Target, a bacterial RelE/StbE family addiction module toxin: MGWNKDTDFKVIFTEKAEKQAQQILDYIAYELENMQAALSVEQDMKDTAARLSYMAGSLKLCDDADLRALGYRTIHFRRHRYFMLYEVIDDCAYVLGIYHALQDYENILR

Starting binder, a nanobody (VHH) of 122 residues: EVQLVESGGGVVQPGGSLRLSCAASGFAFRGYYLYWYRQAAGIERELIASISRYGLTDYVDSVKGRFTISRDNSENTMYLQMNSLRAEDTGLYYCAASKLFFLGPPGDPDYWGQGTLVTVSS

In silico complex, binder last:
Amino acid sequence: MGWNKDTDFKVIFTEKAEKQAQQILDYIAYELENMQAALSVEQDMKDTAARLSYMAGSLKLCDDADLRALGYRTIHFRRHRYFMLYEVIDDCAYVLGIYHALQDYENILR
Amino acid sequence: EVQLVESGGGVVQPGGSLRLSCAASGFAFRGYYLYWYRQAAGIERELIASISRYGLTDYVDSVKGRFTISRDNSENTMYLQMNSLRAEDTGLYYCAASKLFFLGPPGDPDYWGQGTLVTVSS
């Protein structure tokens, strides 16, 4: 194994991020009636959190000046156009929200 | 009151099959992530299979390909189909449920069943 567990980040989802994840998945599964897409996005969420658990400290701060001033970083899903907004405190990566890149990104930049 | 009741455990020879059930009541079953854990003597309880509220399944390597987790939301019941059983599968099997999204390190589930015993012996 290549990684020492003592150097990995603990990924913690805030209550807001958990609610956003469920709202995204519920919308795809039940409003759009597309369970296959919901499963694919759910898997991508799990895979993205796994990448964050070892990459959180190596990703740069947001390019947007307001978000950078808050200490925020993003990690994008690989298969779908979502990203997680997060911050690092000690050895934890706190996922603050999950957003679709087009619409939610513009709202965050405001 | 919240209840999770496992059933289907028993004694089986190696290579045999068992189907465990976990009947749930007292909470909004379809909205929960569901898990099977097992505990062998002298070992801490380990997560072996999970199924999300949308049906996404995951397994530890030692059971992958042999065990199948499933859920029936209309019956408020979760299942574990165990095929090709081995002596090391012997243990107490627990179902568990959590409302929290299953992405971080394992936390304590919200609800636990009492367990059902599976013994694989030759």
């Amino acid at each position: 194994m290549g990684w020492n567990k003592d150097t990995d980040f603990k990924v913690i989802f805030t209550e807001k991020a958990e609610k956003q994840a469920q709202q995204i998945l519920d919308y795809i599964a039940y409003e759009l009636e597309n369970m296959q897409a919901a499963l694919s996005v759910e898997q991508d969420m799990k895979d993205t959190a796994a990448r964050l658990s070892y990459m959180a400290g190596s990703l740069k701060l947001c390019d947007d000046a307001d978000l950078r001033a808050l200490g925020y970083r993003t990690i994008h899903f690989r298969r779908h156009r979502y990203f997680m907004l997060y911050e690092v405190i000690d050895d934890c990566a706190y996922v603050l929200g999950i957003y679709h890149a087009l619409q939610d990104y513009e709202n965050i930049l405001r | 009151e919240v209840q999770l009741v496992e059933s289907g455990g028993g004694v089986v020879q190696p290579g045999g099959s068992l189907r465990l059930s976990c009947a749930a009541s007292g909470f909004a079953f379809r909205g929960y992530y569901l898990y099977w854990y097992r505990q062998a003597a002298g070992i801490e309880r380990e997560l072996i299979a999970s199924i999300s509220r949308y049906g996404l399944t995951d397994y530890v390597d030692s059971v992958k390909g042999r065990f199948t987790i499933s859920r029936d939301n209309s019956e408020n019941t979760m299942y574990l189909q165990m095929n090709s059983l081995r002596a090391e599968d012997t243990g107490l099997y627990y179902c568990a449920a959590s409302k929290l999204f299953f992405l971080g390190p394992p936390g304590d589930p919200d609800y636990w069943g009492q367990g059902t015993l599976v013994t694989v012996s030759s």

The site lies mostly on the target's helices. There, hydrophobic A21, L25, A29, L39 and M45 sit among polar and charged E18, Q22, D26, E42 and K46, and a strand contributes F13. The starting nanobody engages this surface through CDR2 and CDR3. Numbering runs sequentially along each chain and follows no antibody scheme. All structures and outcomes here are computed, and none has been checked by experiment.

## Mutant 1

What does R30L+Y54V+G55V do? Binder Y54 in CDR2 lies against target L25, A29, Y30, M35 and E42 and hydrogen-bonds to D26. Binder R30 in CDR1 grazes target Y30, and binder G55 grazes target L39.

Result: Predicted affinity is far lower, and the binder cannot be placed reliably. Valine probably cannot replace tyrosine's broad ring and hydroxyl, though the other mutations may contribute.

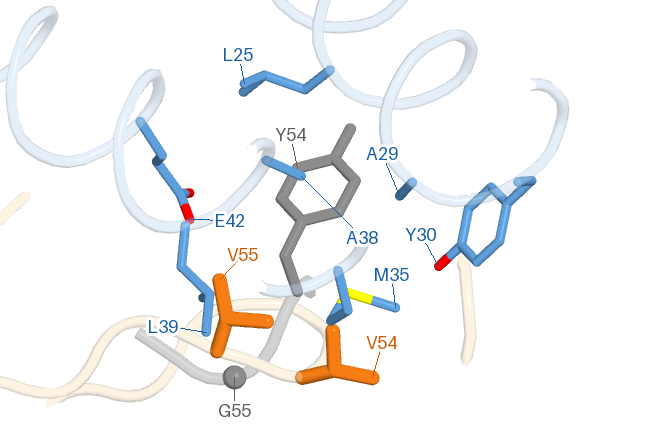
Y54V+G55V on the earlier pose, near target L25, Y30 and L39, with old side chains gray, new ones orange and target residues blue. Dashes in these pictures mark polar contacts in a single prediction; only those that persist from model to model count as bonds in the text.

## Mutant 2

How does L56W+F101K fare? Binder L56 in CDR2 contacts target L39, E42, Q43 and K46, while F101 in CDR3 covers target A21, L25, E42 and M45.

Result: The mutant underperforms in silico. W56 loses target L39, and K101 only brushes target E18 and Q22. Binder F102 takes over target A21 and L25 and adds a backbone hydrogen bond to K46. Lysine's charge likely suits this largely hydrophobic patch poorly.

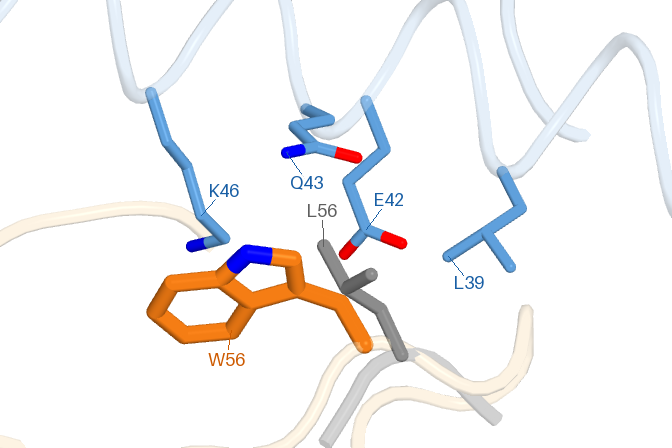
L56W beside target L39, E42, Q43 and K46.

## Mutant 3

What follows from Y54Q+L100F+F102D? Binder Y54 has its ring contacts and its bond to target D26, whereas L100 and F102 in CDR3 make no lasting contact.

Result: The modelled interface deteriorates sharply, leaving no dependable pose. Glutamine can hydrogen-bond but may lack the surface needed, and D102 brings negative charge toward an already acidic site.

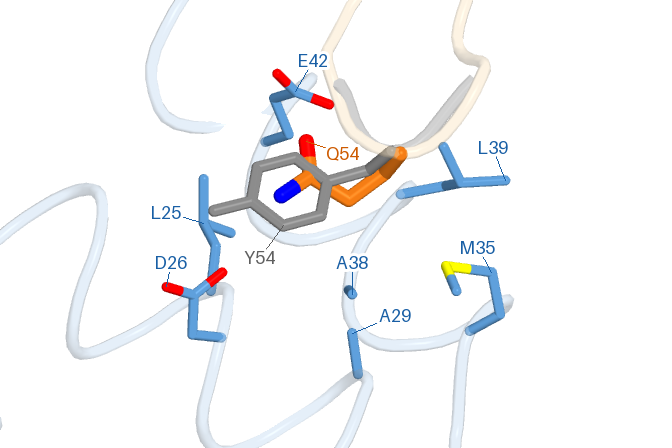
Y54Q on the earlier pose, among target L25, D26, A29 and M35.

## Mutant 4

What about Y33H+F101L? Binder Y33 in CDR1 just reaches target E42, and F101 rests on target A21, L25, E42 and M45.

Result: Predicted affinity is far higher, and this becomes the best design so far. The H33 side chain and the L101 backbone both hydrogen-bond to target Q22, while binder Y54 loses contact with target E42. The smaller residues may let both loops settle around the glutamine's amide, but their contributions cannot be separated.

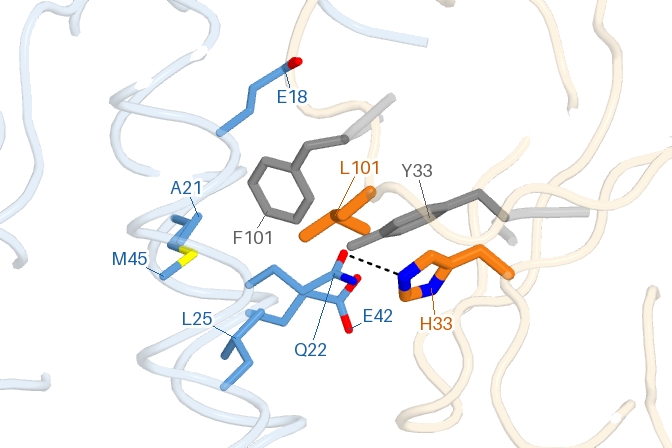
Y33H+F101L with target A21, Q22, L25 and E42.

## Mutant 5

What happens with Y54F+L56P+L103K? Binder Y54 bonds to target D26, L56 leans on target L39, E42, Q43 and K46, and L103 in CDR3 meets target F13 and M45.

Result: In silico it underperforms the best design so far by a wide margin, with no trustworthy pose. The missing hydroxyl, a proline constraining CDR2 and a charge facing hydrophobic residues are all plausible causes.

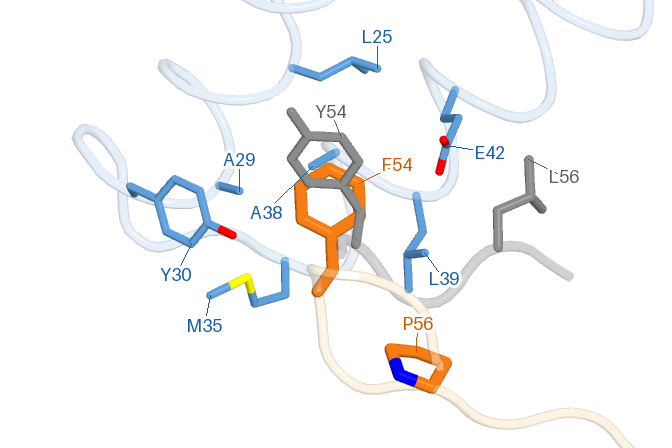
Y54F+L56P near target L25, A29, L39 and E42.

## Mutant 6

How does S50I+Y54N+L56Y compare? In CDR2, S50 grazes target M1, Y54 covers target L25, D26, A29 and M35, and L56 lies along the target helix from L39 to K46.

Result: Predicted affinity is much lower, and no clear binding geometry emerges. Asparagine is probably too small to stand in for Y54, and the two bulkier replacements may crowd the loop.

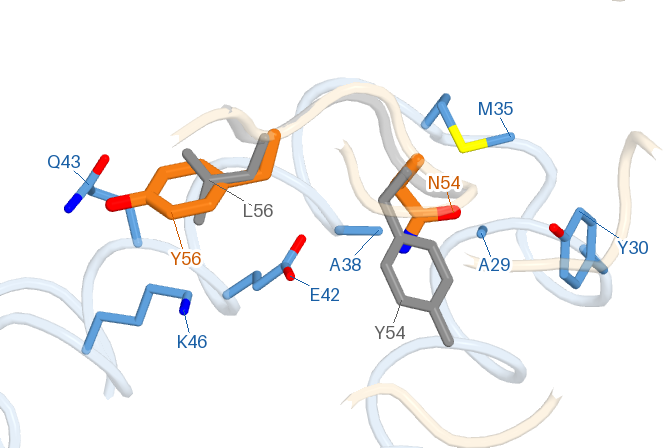
Y54N+L56Y on the earlier pose, facing target A29, M35, E42 and K46.

## Mutant 7

What is the effect of S52Y+R53E+G104T? In CDR2, S52 hydrogen-bonds to target E42, and R53 touches target Q22 and forms a salt bridge with D26. G104 in CDR3 skims target W3, V11, F13 and E18.

Result: The modelled interface deteriorates severely, and the binder's position becomes uncertain. E53 would be expected to repel target D26, and tyrosine may not fit where serine sits.

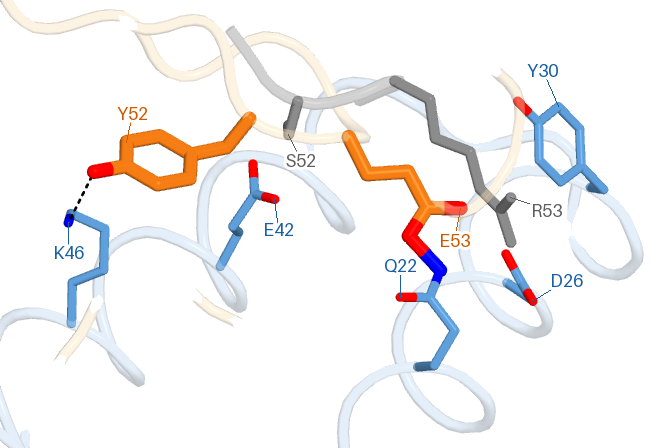
S52Y+R53E with target Q22, D26 and E42.

## Mutant 8

Where does D58M+G104L+P105V lead? Binder D58 in CDR2 touches target M1 and forms a salt bridge with K46. In CDR3, G104 makes only glancing contacts and P105 rests on target W3.

Result: Predicted affinity is lower. M58 still touches target K46, L104 gains target V11, and V105 merely brushes target W3 and V11. The added hydrophobic contact apparently does not repay the lost charge pair and proline packing.

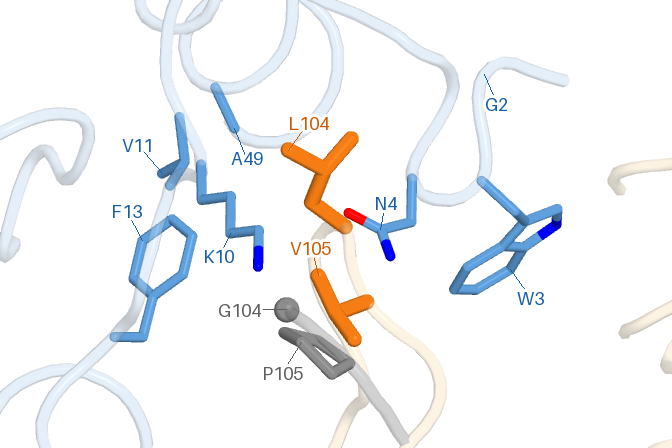
G104L+P105V near target W3, V11 and F13.

## Mutant 9

What does R53I+F102H+G104Y change? Binder R53 contacts target Q22 and pairs with D26, F102 lightly touches target E18 and K46, and G104 skims the target near V11.

Result: This combination underperforms in silico. Y104 settles against target V11, A49 and S53, but I53 and H102 make only faint contacts. Losing the salt bridge to target D26 may outweigh the new ring's packing.

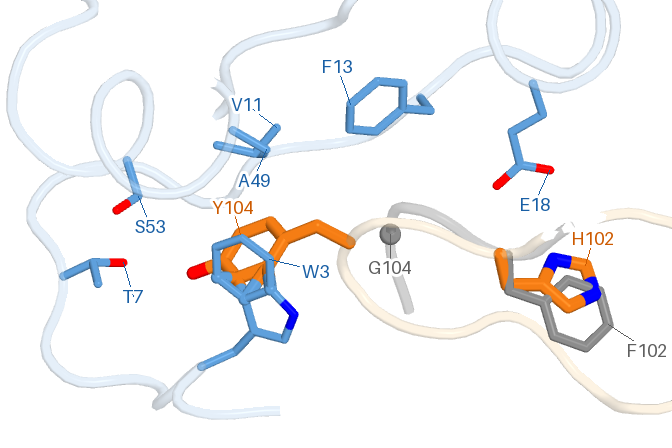
F102H+G104Y with target V11, E18, A49 and S53.

## Mutant 10

How does H33F+L103P turn out? Binder H33 hydrogen-bonds to target Q22, and L103 sits on target F13 and M45.

Result: Predicted affinity is essentially unchanged, so the mutant is not carried forward. F33 lies against target Q22, P103 has no lasting contact, and binder F102 gains target K46. The gains and losses seem to cancel.

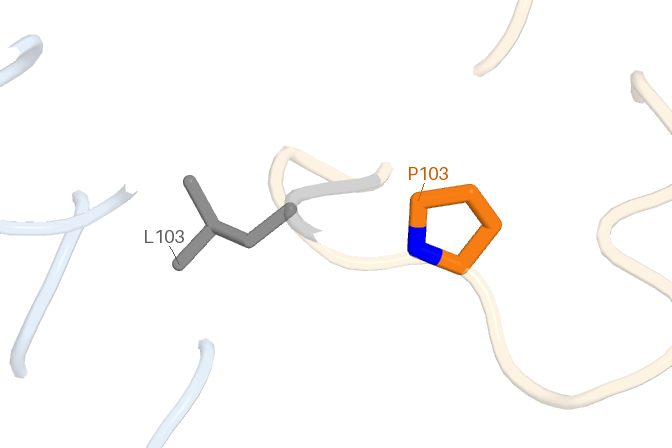
L103P with the old binder laid onto the new pose and no target residue close enough to draw.

## Mutant 11

And H33F+R53K+L103P? Binder H33 and L103 start with the same contacts as before, while R53 touches target Q22 and forms the salt bridge with D26.

Result: The modelled interface improves, and all three mutations enter the best design so far. K53 keeps the bridge and adds a hydrogen bond to target Q22, against which F33 also rests. P103 stays off the target, binder Y54 gains target Y30, and binder F102 gains target K46. Only R53K separates this from mutant 10, so it earns the credit in this background, perhaps because lysine's compact tip can serve both polar partners.

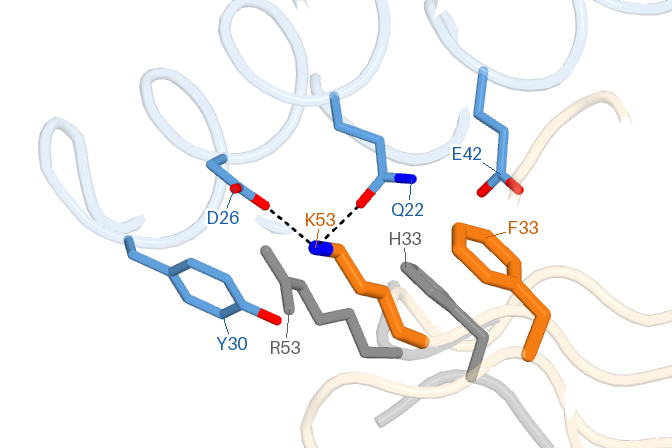
H33F+R53K beside target Q22, D26 and Y30.

## Mutant 12

What comes of S50M+D58V? In the best design so far, neither of these CDR2 residues is in steady contact with the target.

Result: Predicted affinity is far lower, with no reliable pose. Direct contacts do not explain this, though the two polar residues might support the shape of CDR2.

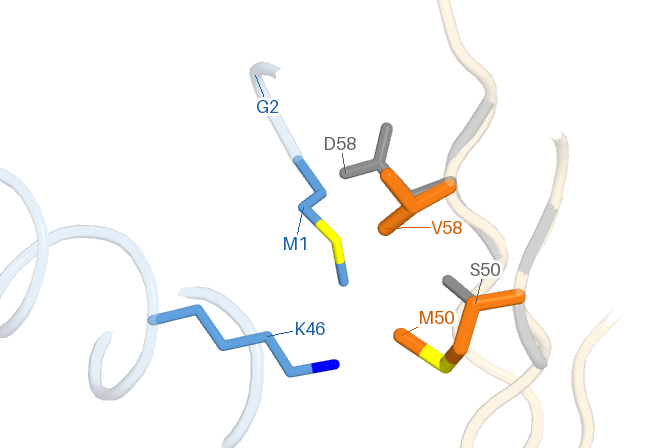
S50M+D58V on the earlier pose, near target M1, G2 and K46.

## Mutant 13

How does K53V+Y54F+L100Y perform? Binder K53 bonds to target Q22 and D26. Y54 covers target L25, A29 and Y30 and hydrogen-bonds to D26 and the Q22 backbone. L100 now rests on target E18.

Result: It underperforms heavily in silico and finds no convincing placement. Neither valine nor phenylalanine has a polar side chain, so the network around target Q22 and D26 probably comes apart.

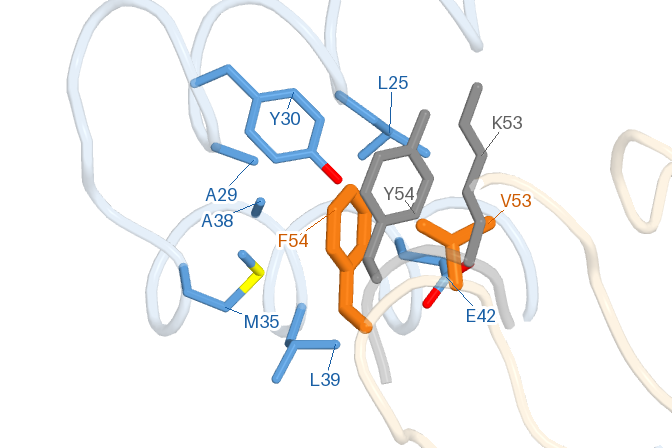
K53V+Y54F near target L25, A29, Y30 and M35.

## Mutant 14

What does Y54F+D58K+F102Y bring? Binder Y54 bonds to target D26 and the Q22 backbone, and D58 has no steady partner. F102 now lies on target F13, M45 and K46, its backbone bonded to E18.

Result: The modelled interface deteriorates greatly, and the pose is unresolved. The missing Y54 hydroxyl is again a suspect, although K58 could repel target K46 and Y102 puts a polar group by a hydrophobic patch.

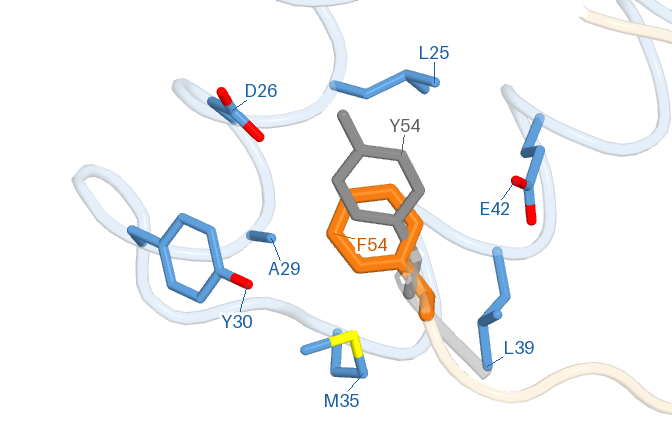
Y54F among target L25, D26, A29 and Y30.

## Mutant 15

What happens with S98T+G104R+P106E? None of these three CDR3 positions currently holds a steady contact with the target.

Result: The mutant outperforms the best design so far in silico and replaces it. R104 lies against target I12, while T98 and E106 make no lasting contact. Arginine's long chain may extend the interface onto the strand, but the other mutations could also help by shaping the loop.

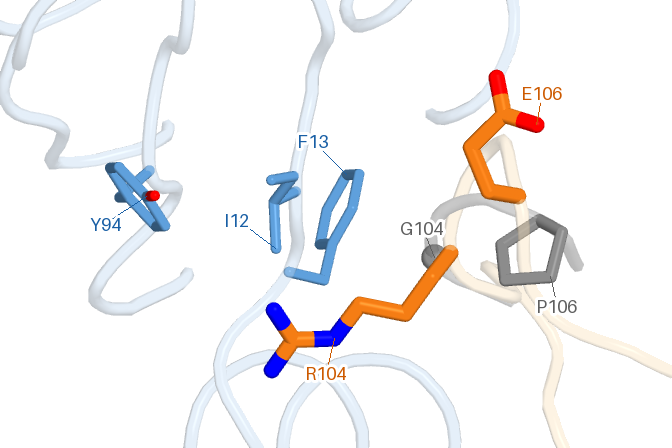
G104R+P106E near target I12, F13 and Y94.

## Mutant 16

How does S52N+G55D fare? Binder S52 hydrogen-bonds to target E42, and G55 grazes target L39.

Result: Predicted affinity is much lower. N52 keeps the bond to target E42, D55 has no steady partner, binder L56 loses target Q43, and binder Y54 gains target M35. These small shifts hardly explain so large a drop. The turn may need small residues, or the acidic site may disfavor another negative charge.

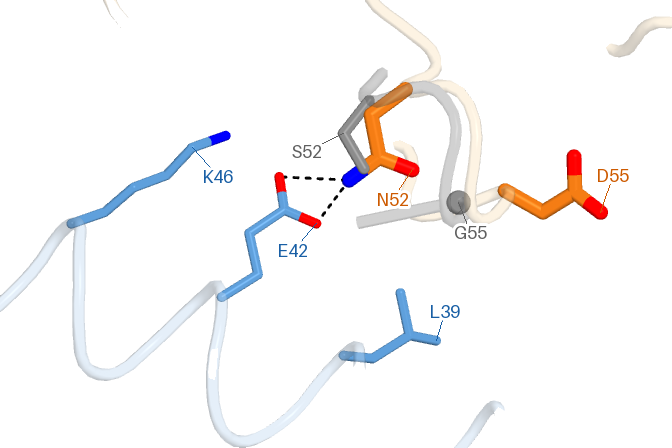
S52N+G55D with target L39, E42 and K46.

## Mutant 17

What about S52K+F102W? Binder S52 bonds to target E42, while F102 covers target F13, M45 and K46 and bonds through its backbone to E18.

Result: The modelled interface deteriorates drastically, with no credible pose. Although lysine could in principle pair with target E42, both replacements are larger than the originals and may overfill their spaces.

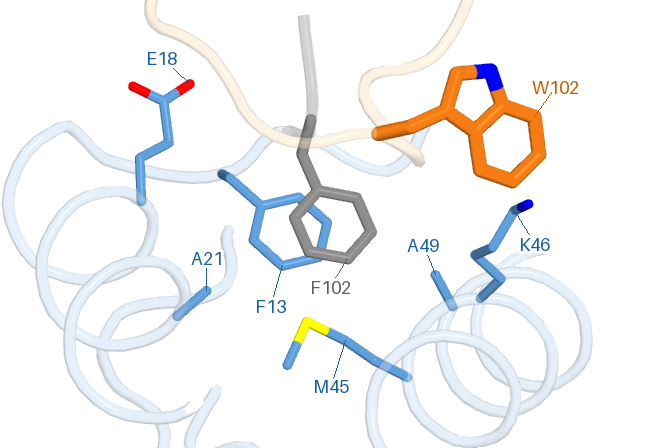
F102W beside target F13, E18, M45 and K46.

## Mutant 18

What is the effect of L56V+F102Y? Binder L56 contacts target E42, Q43 and K46, and F102 sits on target F13, M45 and K46.

Result: In silico, the pair underperforms by a large margin. V56 keeps its contacts and adds target L39. Y102 trades target K46 for M1 and retains the backbone bond to E18. Elsewhere, binder R104 loses target I12, Y54 exchanges target Y30 for M35, and binder R30 picks up target Y30. Two conservative mutations may thus shift the whole binder, though neither can be blamed alone.

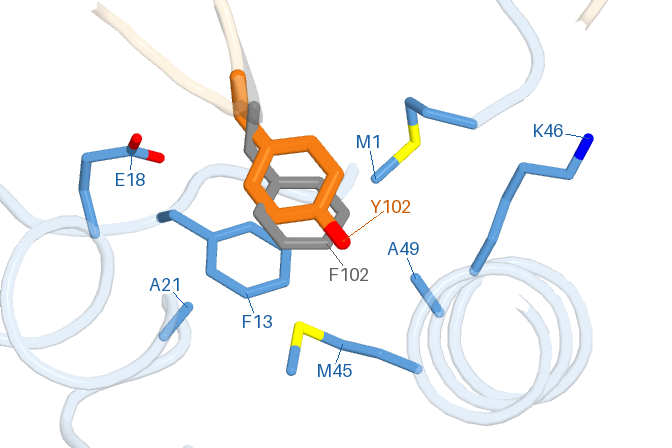
F102Y with target M1, F13, E18 and M45.

## The overall best design

Mutant 15 is the overall best, carrying Y33F+R53K+S98T+F101L+L103P+G104R+P106E. Its predicted affinity is far higher than that of the starting design, and its interface is modelled with confidence.

Its sequence: EVQLVESGGGVVQPGGSLRLSCAASGFAFRGYFLYWYRQAAGIERELIASISKYGLTDYVDSVKGRFTISRDNSENTMYLQMNSLRAEDTGLYYCAATKLLFPRPEGDPDYWGQGTLVTVSS

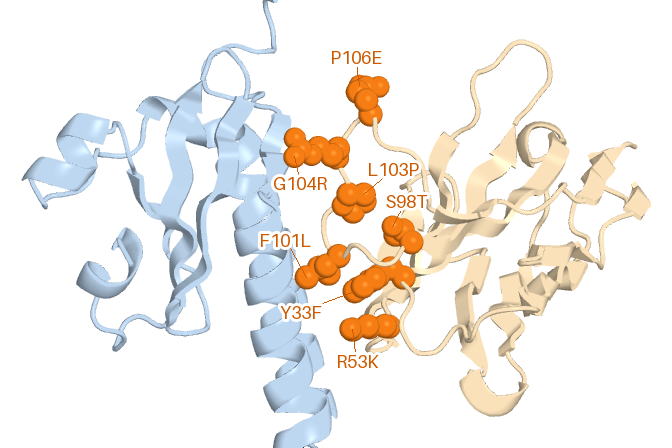
The whole final complex, with the target pale blue, the binder pale orange and side chains that differ from the start as orange spheres.

## What does this target want from a binder?

The predictions favor a CDR2 with a small hydrogen-bonding serine at 52 for target E42, a lysine at 53 for target Q22 and D26, and a leucine at 56 along target E42, Q43 and K46. At 54 they favor tyrosine, whose ring covers target L25, A29 and Y30 while its hydroxyl reaches D26. Every mutant lacking Y54 loses its pose, even with phenylalanine there, although each also carries other mutations.

In CDR1, they favor histidine or phenylalanine at 33, against target Q22. In CDR3, the favored arrangement puts hydrophobic F102 on target F13, M45 and K46, L100 on target E18 and L101 on target E42, with the long R104 reaching target I12. Backbone hydrogen bonds tie this loop down, from binder K99 to target Q22 and from binder L101 and F102 to target E18.

Judging from combined mutations, the predictions disfavor larger residues at binder positions 52 and 55, loss of the positive charge at 53, and replacement of Y54, L56 or F102. They also favor leaving binder S50 and D58 in place, since changing the two together is costly even when neither steadily touches the target.